Variants of a nanobody against a bacteriophage protein

The target was a bacteriophage protein from Burkholderiaceae, possibly a single domain of it. The site was a largely acidic surface formed by a helix and the neighboring strands and loops.

Target sequence: MEHGQVGHDDPSKDRRDEIQQQLATYGYRMEYDAGAIPGEGHCLVSLDTGEAVDDVPEPIATLAEEWSQLTDDLENP

Starting nanobody (VHH) sequence: QLQLQESGPGLVKPSETLSLTCTVSGGSISERHYYWGWIRQPPGKGLEWIGHIYYSRRIRYNPSLENRVTISVDTSKNQFSLKLSSVTAADTAVYYCARSSVFNRYSIHRGQGTLVTVSS

Computed backbone of the complex, before any changes:
């Protein structure tokens, strides 16, 4: 018997955690600083340099974009 | 080269609606990985984020303004717009349109800004 599964209160948080783990395998992580500029607080950071980056290849770019959108949903409802 | 230019009335009466348009050239508002939005700076104060639209779909507003603000996009004209209703003198500011990177909050391109004065 097939169960329909509806997302719980934090399915977006689960997906963000998956993305962070995937980004880490490429040497990156997403950061969000709610205190910087409201609504624009996210960065993709190189784990090697500790610096924010502007240009990354796929699949890193798509992963970072998804993380940013999920974060905007959670931090700026 | 990317250029953003604000346009609209520089004087708005109290209780009326402030309306501005940002015209984008040297790039497309349909480009992936960018937010397109509005910020303002009241005289003698810091920058205040108003809101943004992502990739023509997701709109986010500053909670302090969200009951009065509307951002819209016209992809055929490569423009996006701001409407702020029920203005008061507190809404007097230099208004900027901006493009920011999804990847890096510090990678912002702004227009030159336009002063909007709310006055009788």

All structures and outcomes came from computational prediction, and none was measured in an experiment. Residues are numbered sequentially along each chain, not by an antibody scheme. Each design changed the best binder so far, called the baseline, and was compared with it.

The first design combined H33->R in CDR1 with F103->Y in CDR3. H33 had touched target A61 and hydrogen-bonded to E65, while F103 had lain against target A61 and A64 and paired with the L44 backbone. In this variant, predicted recognition of the target was better, and it became the baseline. R33 formed salt bridges with target E58 and E65 and a hydrogen bond with T62. Y103 kept the backbone pairing and added a hydrogen bond to the backbone of target D54. Either change could have accounted for the gain.

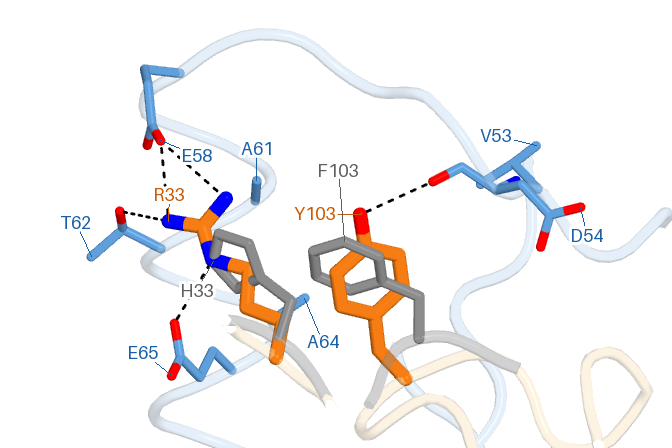
H33->R and F103->Y near target D54, E58, T62 and E65, with old side chains gray, new ones orange and target residues blue. In every panel, a dashed line is a polar contact in that particular model; only those that persist from model to model count as bonds in the text.

S101->K replaced a CDR3 serine that only grazed target G39. Carrying it, the binder was predicted to attach with about equal firmness, and the baseline stayed. K101 formed a salt bridge with target D55, but binder Y54 lost its packing on target E65, which may have offset the benefit.

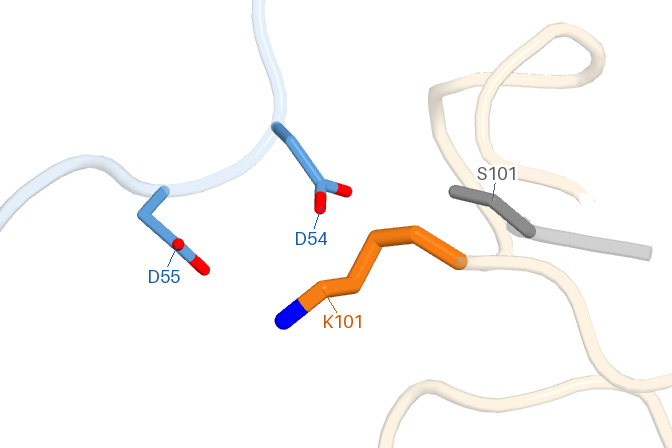
S101->K beside target D54 and D55.

R33->G and Y103->F were made together, removing the arginine that paired with target E58 and E65 and the hydroxyl of the tyrosine that bonded to target D54. Predicted binding suffered, and neither change was kept. The complex could not be modelled reliably, so the loss of those polar contacts was only a plausible cause.

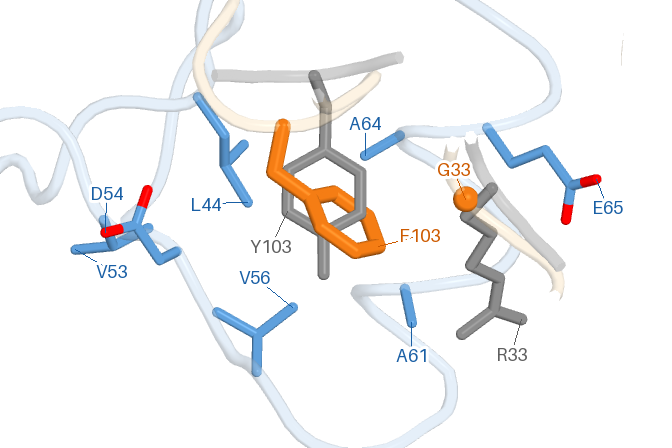
R33->G and Y103->F with target L44, D54, A61 and E65.

Y35->I altered a CDR1 tyrosine that rested on target G39 and hydrogen-bonded to Q69 and D72. In this variant, modelled recognition was far better, and it became the baseline. I35 itself made no stable contact with the target. However, binder H52 and Y54 gained hydrogen bonds to target D72, and binder Y55 gained one to target E65, which lost contacts with binder R32 and Y54. Removing the bulky ring may have let CDR2 settle more favorably against the helix.

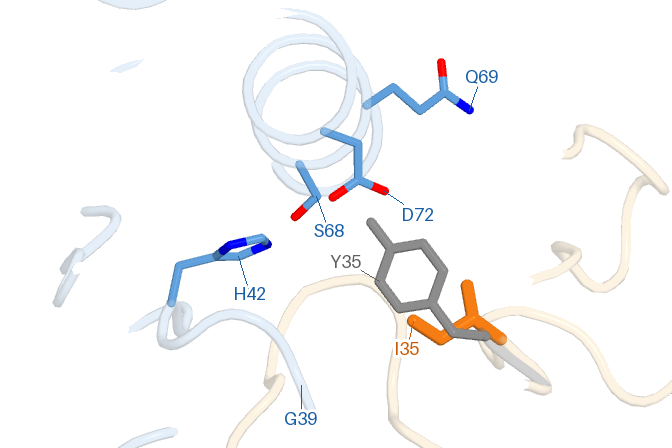
Y35->I near target G39, Q69 and D72.

V102->W enlarged a CDR3 residue that sat against target E65 and bonded through its backbone to target S68. With this change, the binder was expected to attach far less firmly, and valine was retained. No dependable bound arrangement emerged, perhaps because there was too little room for an indole so close to the helix.

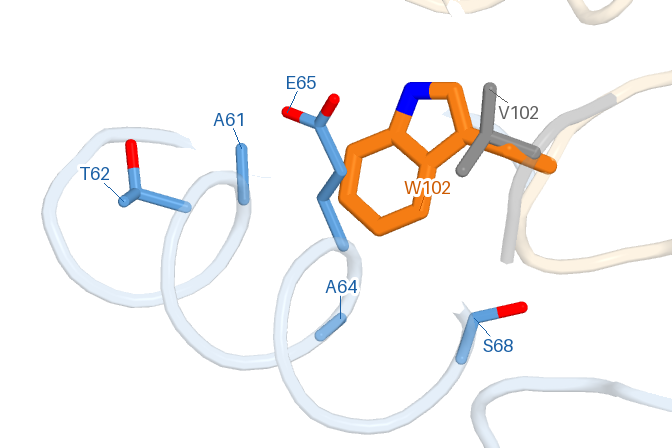
V102->W with target A61, A64, E65 and S68.

R105->S shortened a CDR3 arginine that formed a salt bridge with target D72, lay against target H42 and paired with its backbone. Computed binding suffered, and the change was dropped. S105 kept only the backbone hydrogen bond, suggesting that the arginine side chain made a contribution of its own.

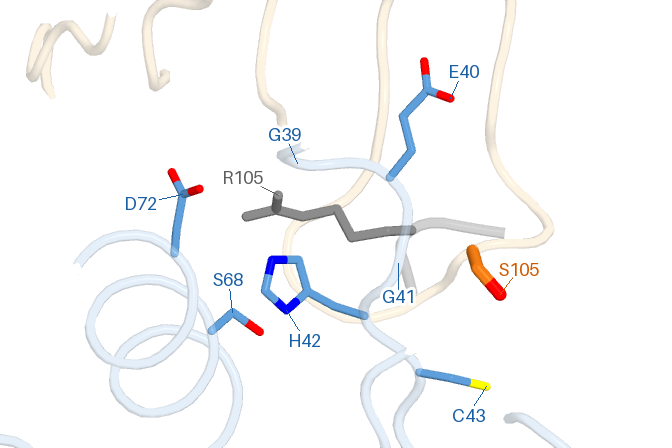
R105->S near target G39 to C43 and D72.

S107->Y replaced a CDR3 serine in marginal contact with target D54. Predicted recognition of the target was poorer in this variant, so the baseline stood. Y107 reached target I37, but binder Y103 lost its contacts with target D54 and V56. The added ring probably disturbed a more valuable part of the interface.

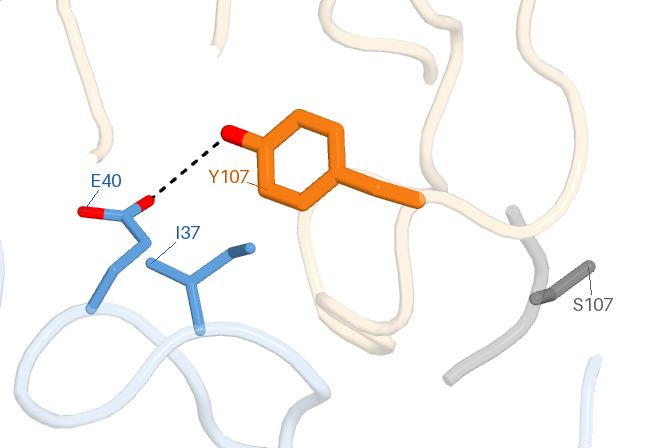
S107->Y near target I37 and E40, with the old binder laid onto the new pose.

R105->T put a small, branched residue in place of the arginine that engaged target H42 and D72. Carrying it, the binder was predicted to attach far less firmly, and arginine stayed. T105 touched target E40 and H42 and bonded to the backbone of G41 and H42. These contacts apparently could not replace the arginine's reach and charge, even though binder R60 took up a salt bridge with target D72.

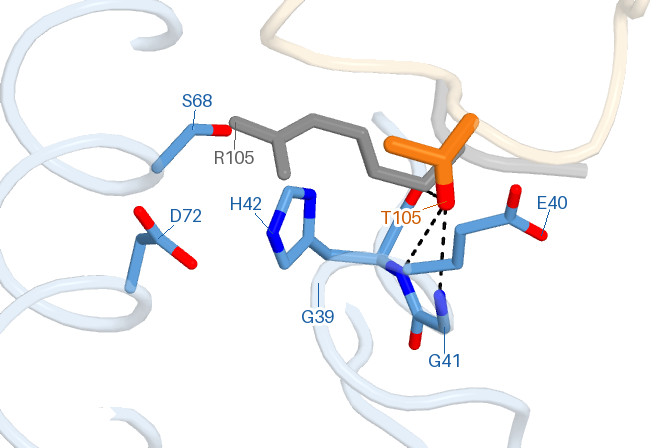
R105->T with target E40, G41, H42 and D72.

Y103->W exchanged the ring that lay among target L44, D54, V56, A61, A64 and E65. Modelled binding was essentially unaffected, and tyrosine remained in the baseline. W103 touched the same residues, kept the hydrogen bonds to the backbone of target L44 and D54, and added one to that of V53. This partly hydrophobic patch seemed to accept either aromatic hydrogen-bond donor.

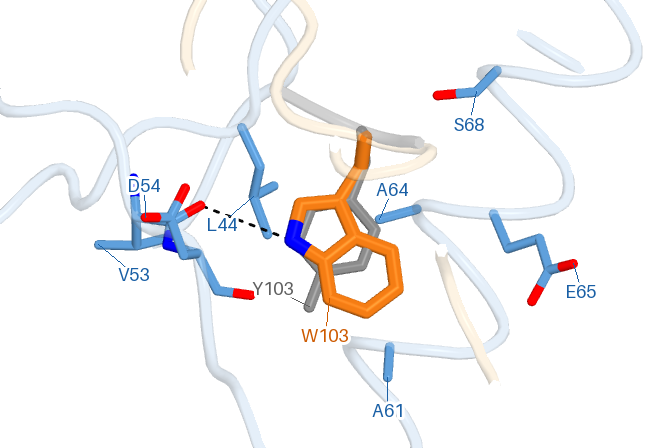
Y103->W among target L44, V53, D54, A61 and A64.

R105->L substituted a hydrophobic side chain for the arginine contacting target H42 and D72. In this variant, computed recognition was far poorer, and it was set aside. L105 retained only the backbone pairing with target H42. Like serine and threonine, it lacked the salt bridge, a likely shared cause, although the contacts did not explain why serine cost less.

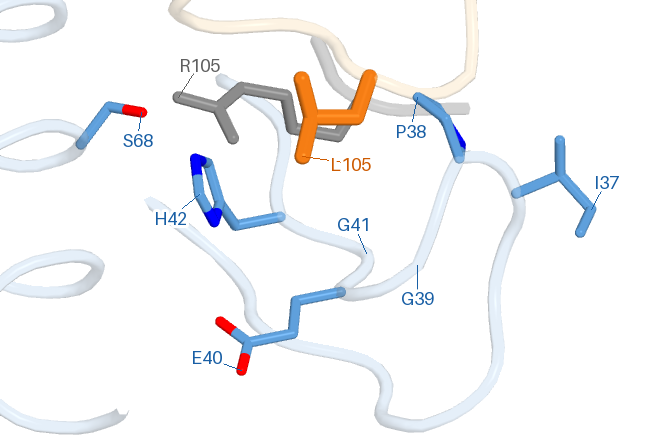
R105->L beside target I37 to H42.

Y54->Q changed a CDR2 tyrosine that leaned on target Q69 and hydrogen-bonded to D72. The resulting binder was expected to attach far less firmly and was not carried forward. Q54 still bonded to target D72, but the packing on Q69 disappeared, as did the bond from binder H52 to target D72. The ring therefore seemed to matter beyond its hydroxyl group.

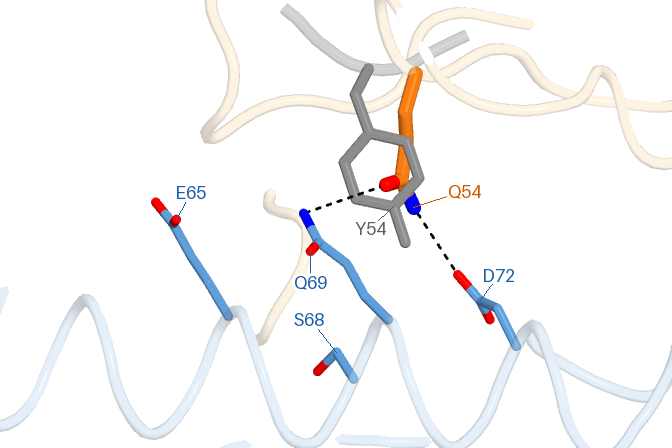
Y54->Q near target Q69 and D72.

V102->K placed a positive charge where valine met target E65 and S68. Predicted binding suffered greatly, and the baseline was unchanged. The binder could not be placed with confidence, leaving no contacts to interpret. Together with the tryptophan result, this suggested a need for a compact side chain here, despite the nearby acid.

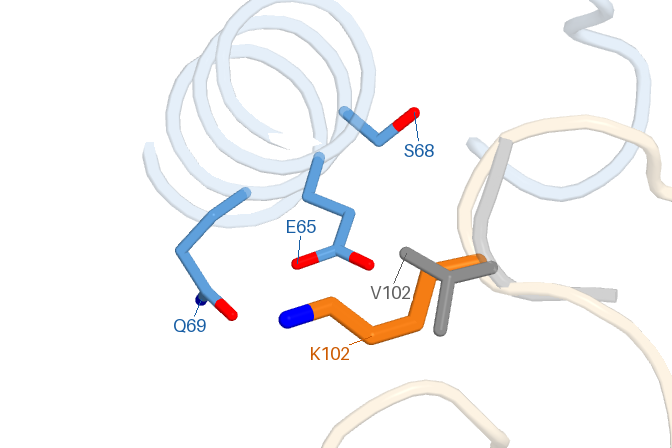
V102->K with target E65, S68 and Q69.

S101->K was then made on the baseline containing I35, where the serine brushed target D54. In this variant, predicted recognition was better, and it became the baseline. K101 again formed a salt bridge with target D55, and now also lay against D54 and bonded to its backbone. The same change had been neutral before Y35->I, which may have shifted the binder into a position where the lysine was useful.

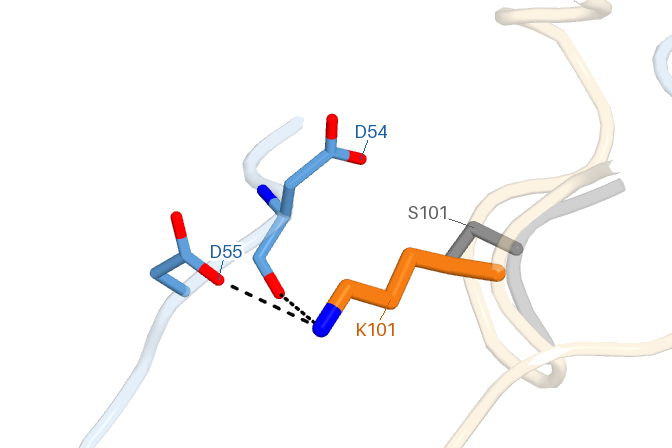
S101->K next to target D54 and D55.

R58->G in CDR2 was combined with R105->A. R58 had touched target Q69 and paired with D73, while R105 had touched target G39 and H42 and paired with D72. Carrying both changes, the binder was predicted to attach far less firmly, and neither was kept. G58 made no lasting contact, and A105 touched target G41 and retained the backbone bond to H42. Both salt bridges vanished, along with hydrogen bonds from binder H52, Y54 and Y55. These losses probably explained the decline, but the share due to R58->G could not be separated.

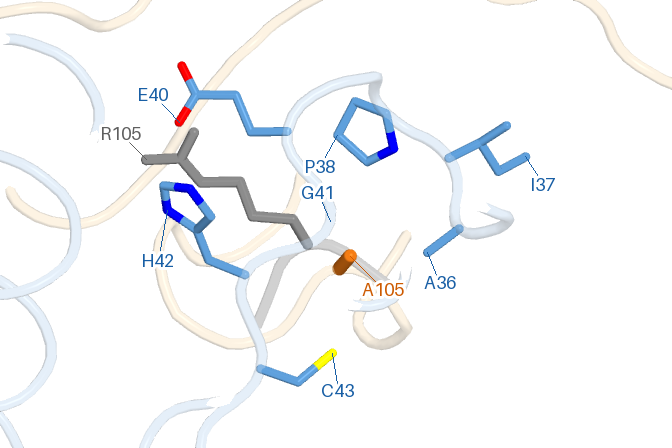
R105->A near target E40, G41, H42 and C43.

Y55->H replaced a CDR2 tyrosine that both packed against and hydrogen-bonded to target E65. Modelled binding suffered, so tyrosine stayed. H55 scarcely reached target E65, and binder R58 lost its packing on target Q69. Histidine was probably too short to stand in for the phenol.

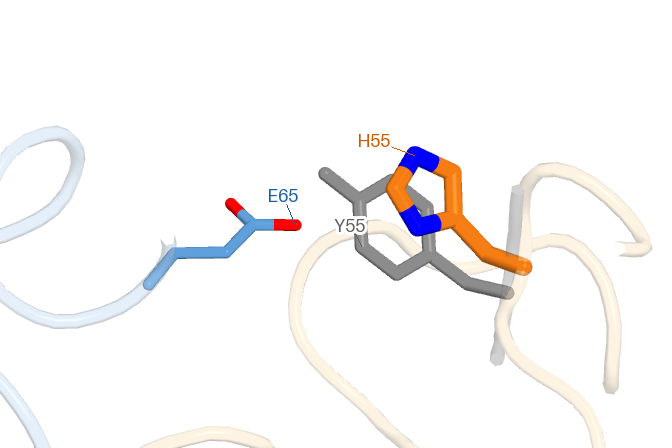
Y55->H beside target E65.

R60->M removed the charge from a CDR2 residue that touched target D72 and N76 and formed a salt bridge with D73. In this variant, computed recognition was better, and the change was kept. M60 touched only target D72, so the contacts did not explain the gain. Possibly the charge was dispensable because binder R58 already paired with target D73.

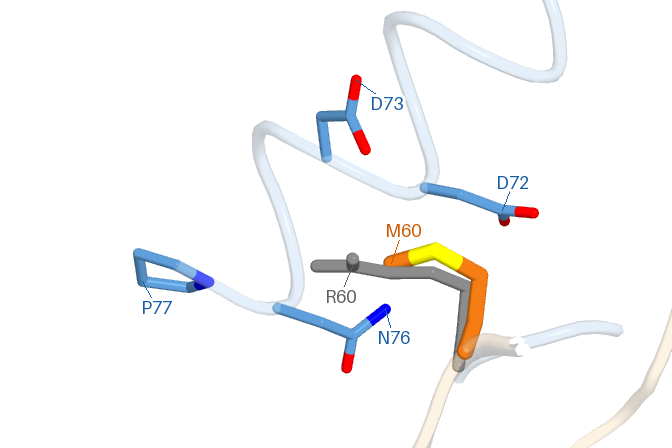
R60->M with target D72, D73, N76 and P77.

The best design overall carried H33->R, Y35->I, R60->M, S101->K and F103->Y. Its interface was modelled with confidence, and it was predicted to bind far better than the starting nanobody.

Final sequence: QLQLQESGPGLVKPSETLSLTCTVSGGSISERRYIWGWIRQPPGKGLEWIGHIYYSRRIMYNPSLENRVTISVDTSKNQFSLKLSSVTAADTAVYYCARSKVYNRYSIHRGQGTLVTVSS

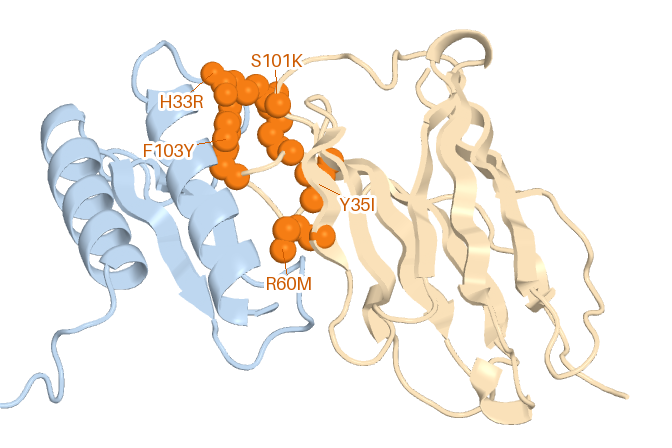
The final complex, with the target pale blue, the binder pale orange and side chains that differ from the start as orange spheres.

Overall, the predictions favored positive charge at particular binder positions: R33 facing target E58 and E65, R105 facing target D72 and, once I35 was present, K101 facing target D55. Binder R58 also paired with target D73, although neither it nor R33 was varied alone. Along the helix, they favored tyrosines at binder positions 54 and 55 and a compact valine at 102. Tyrosine or tryptophan served at binder position 103, within a CDR3 whose backbone paired with target H42 and L44. More polar contacts did not always help, since isoleucine was preferred to tyrosine at binder position 35 and methionine to arginine at 60. The predictions argued against large side chains at binder position 102, tyrosine at 107, smaller polar replacements at 54 and 55, and the loss of arginine at 105.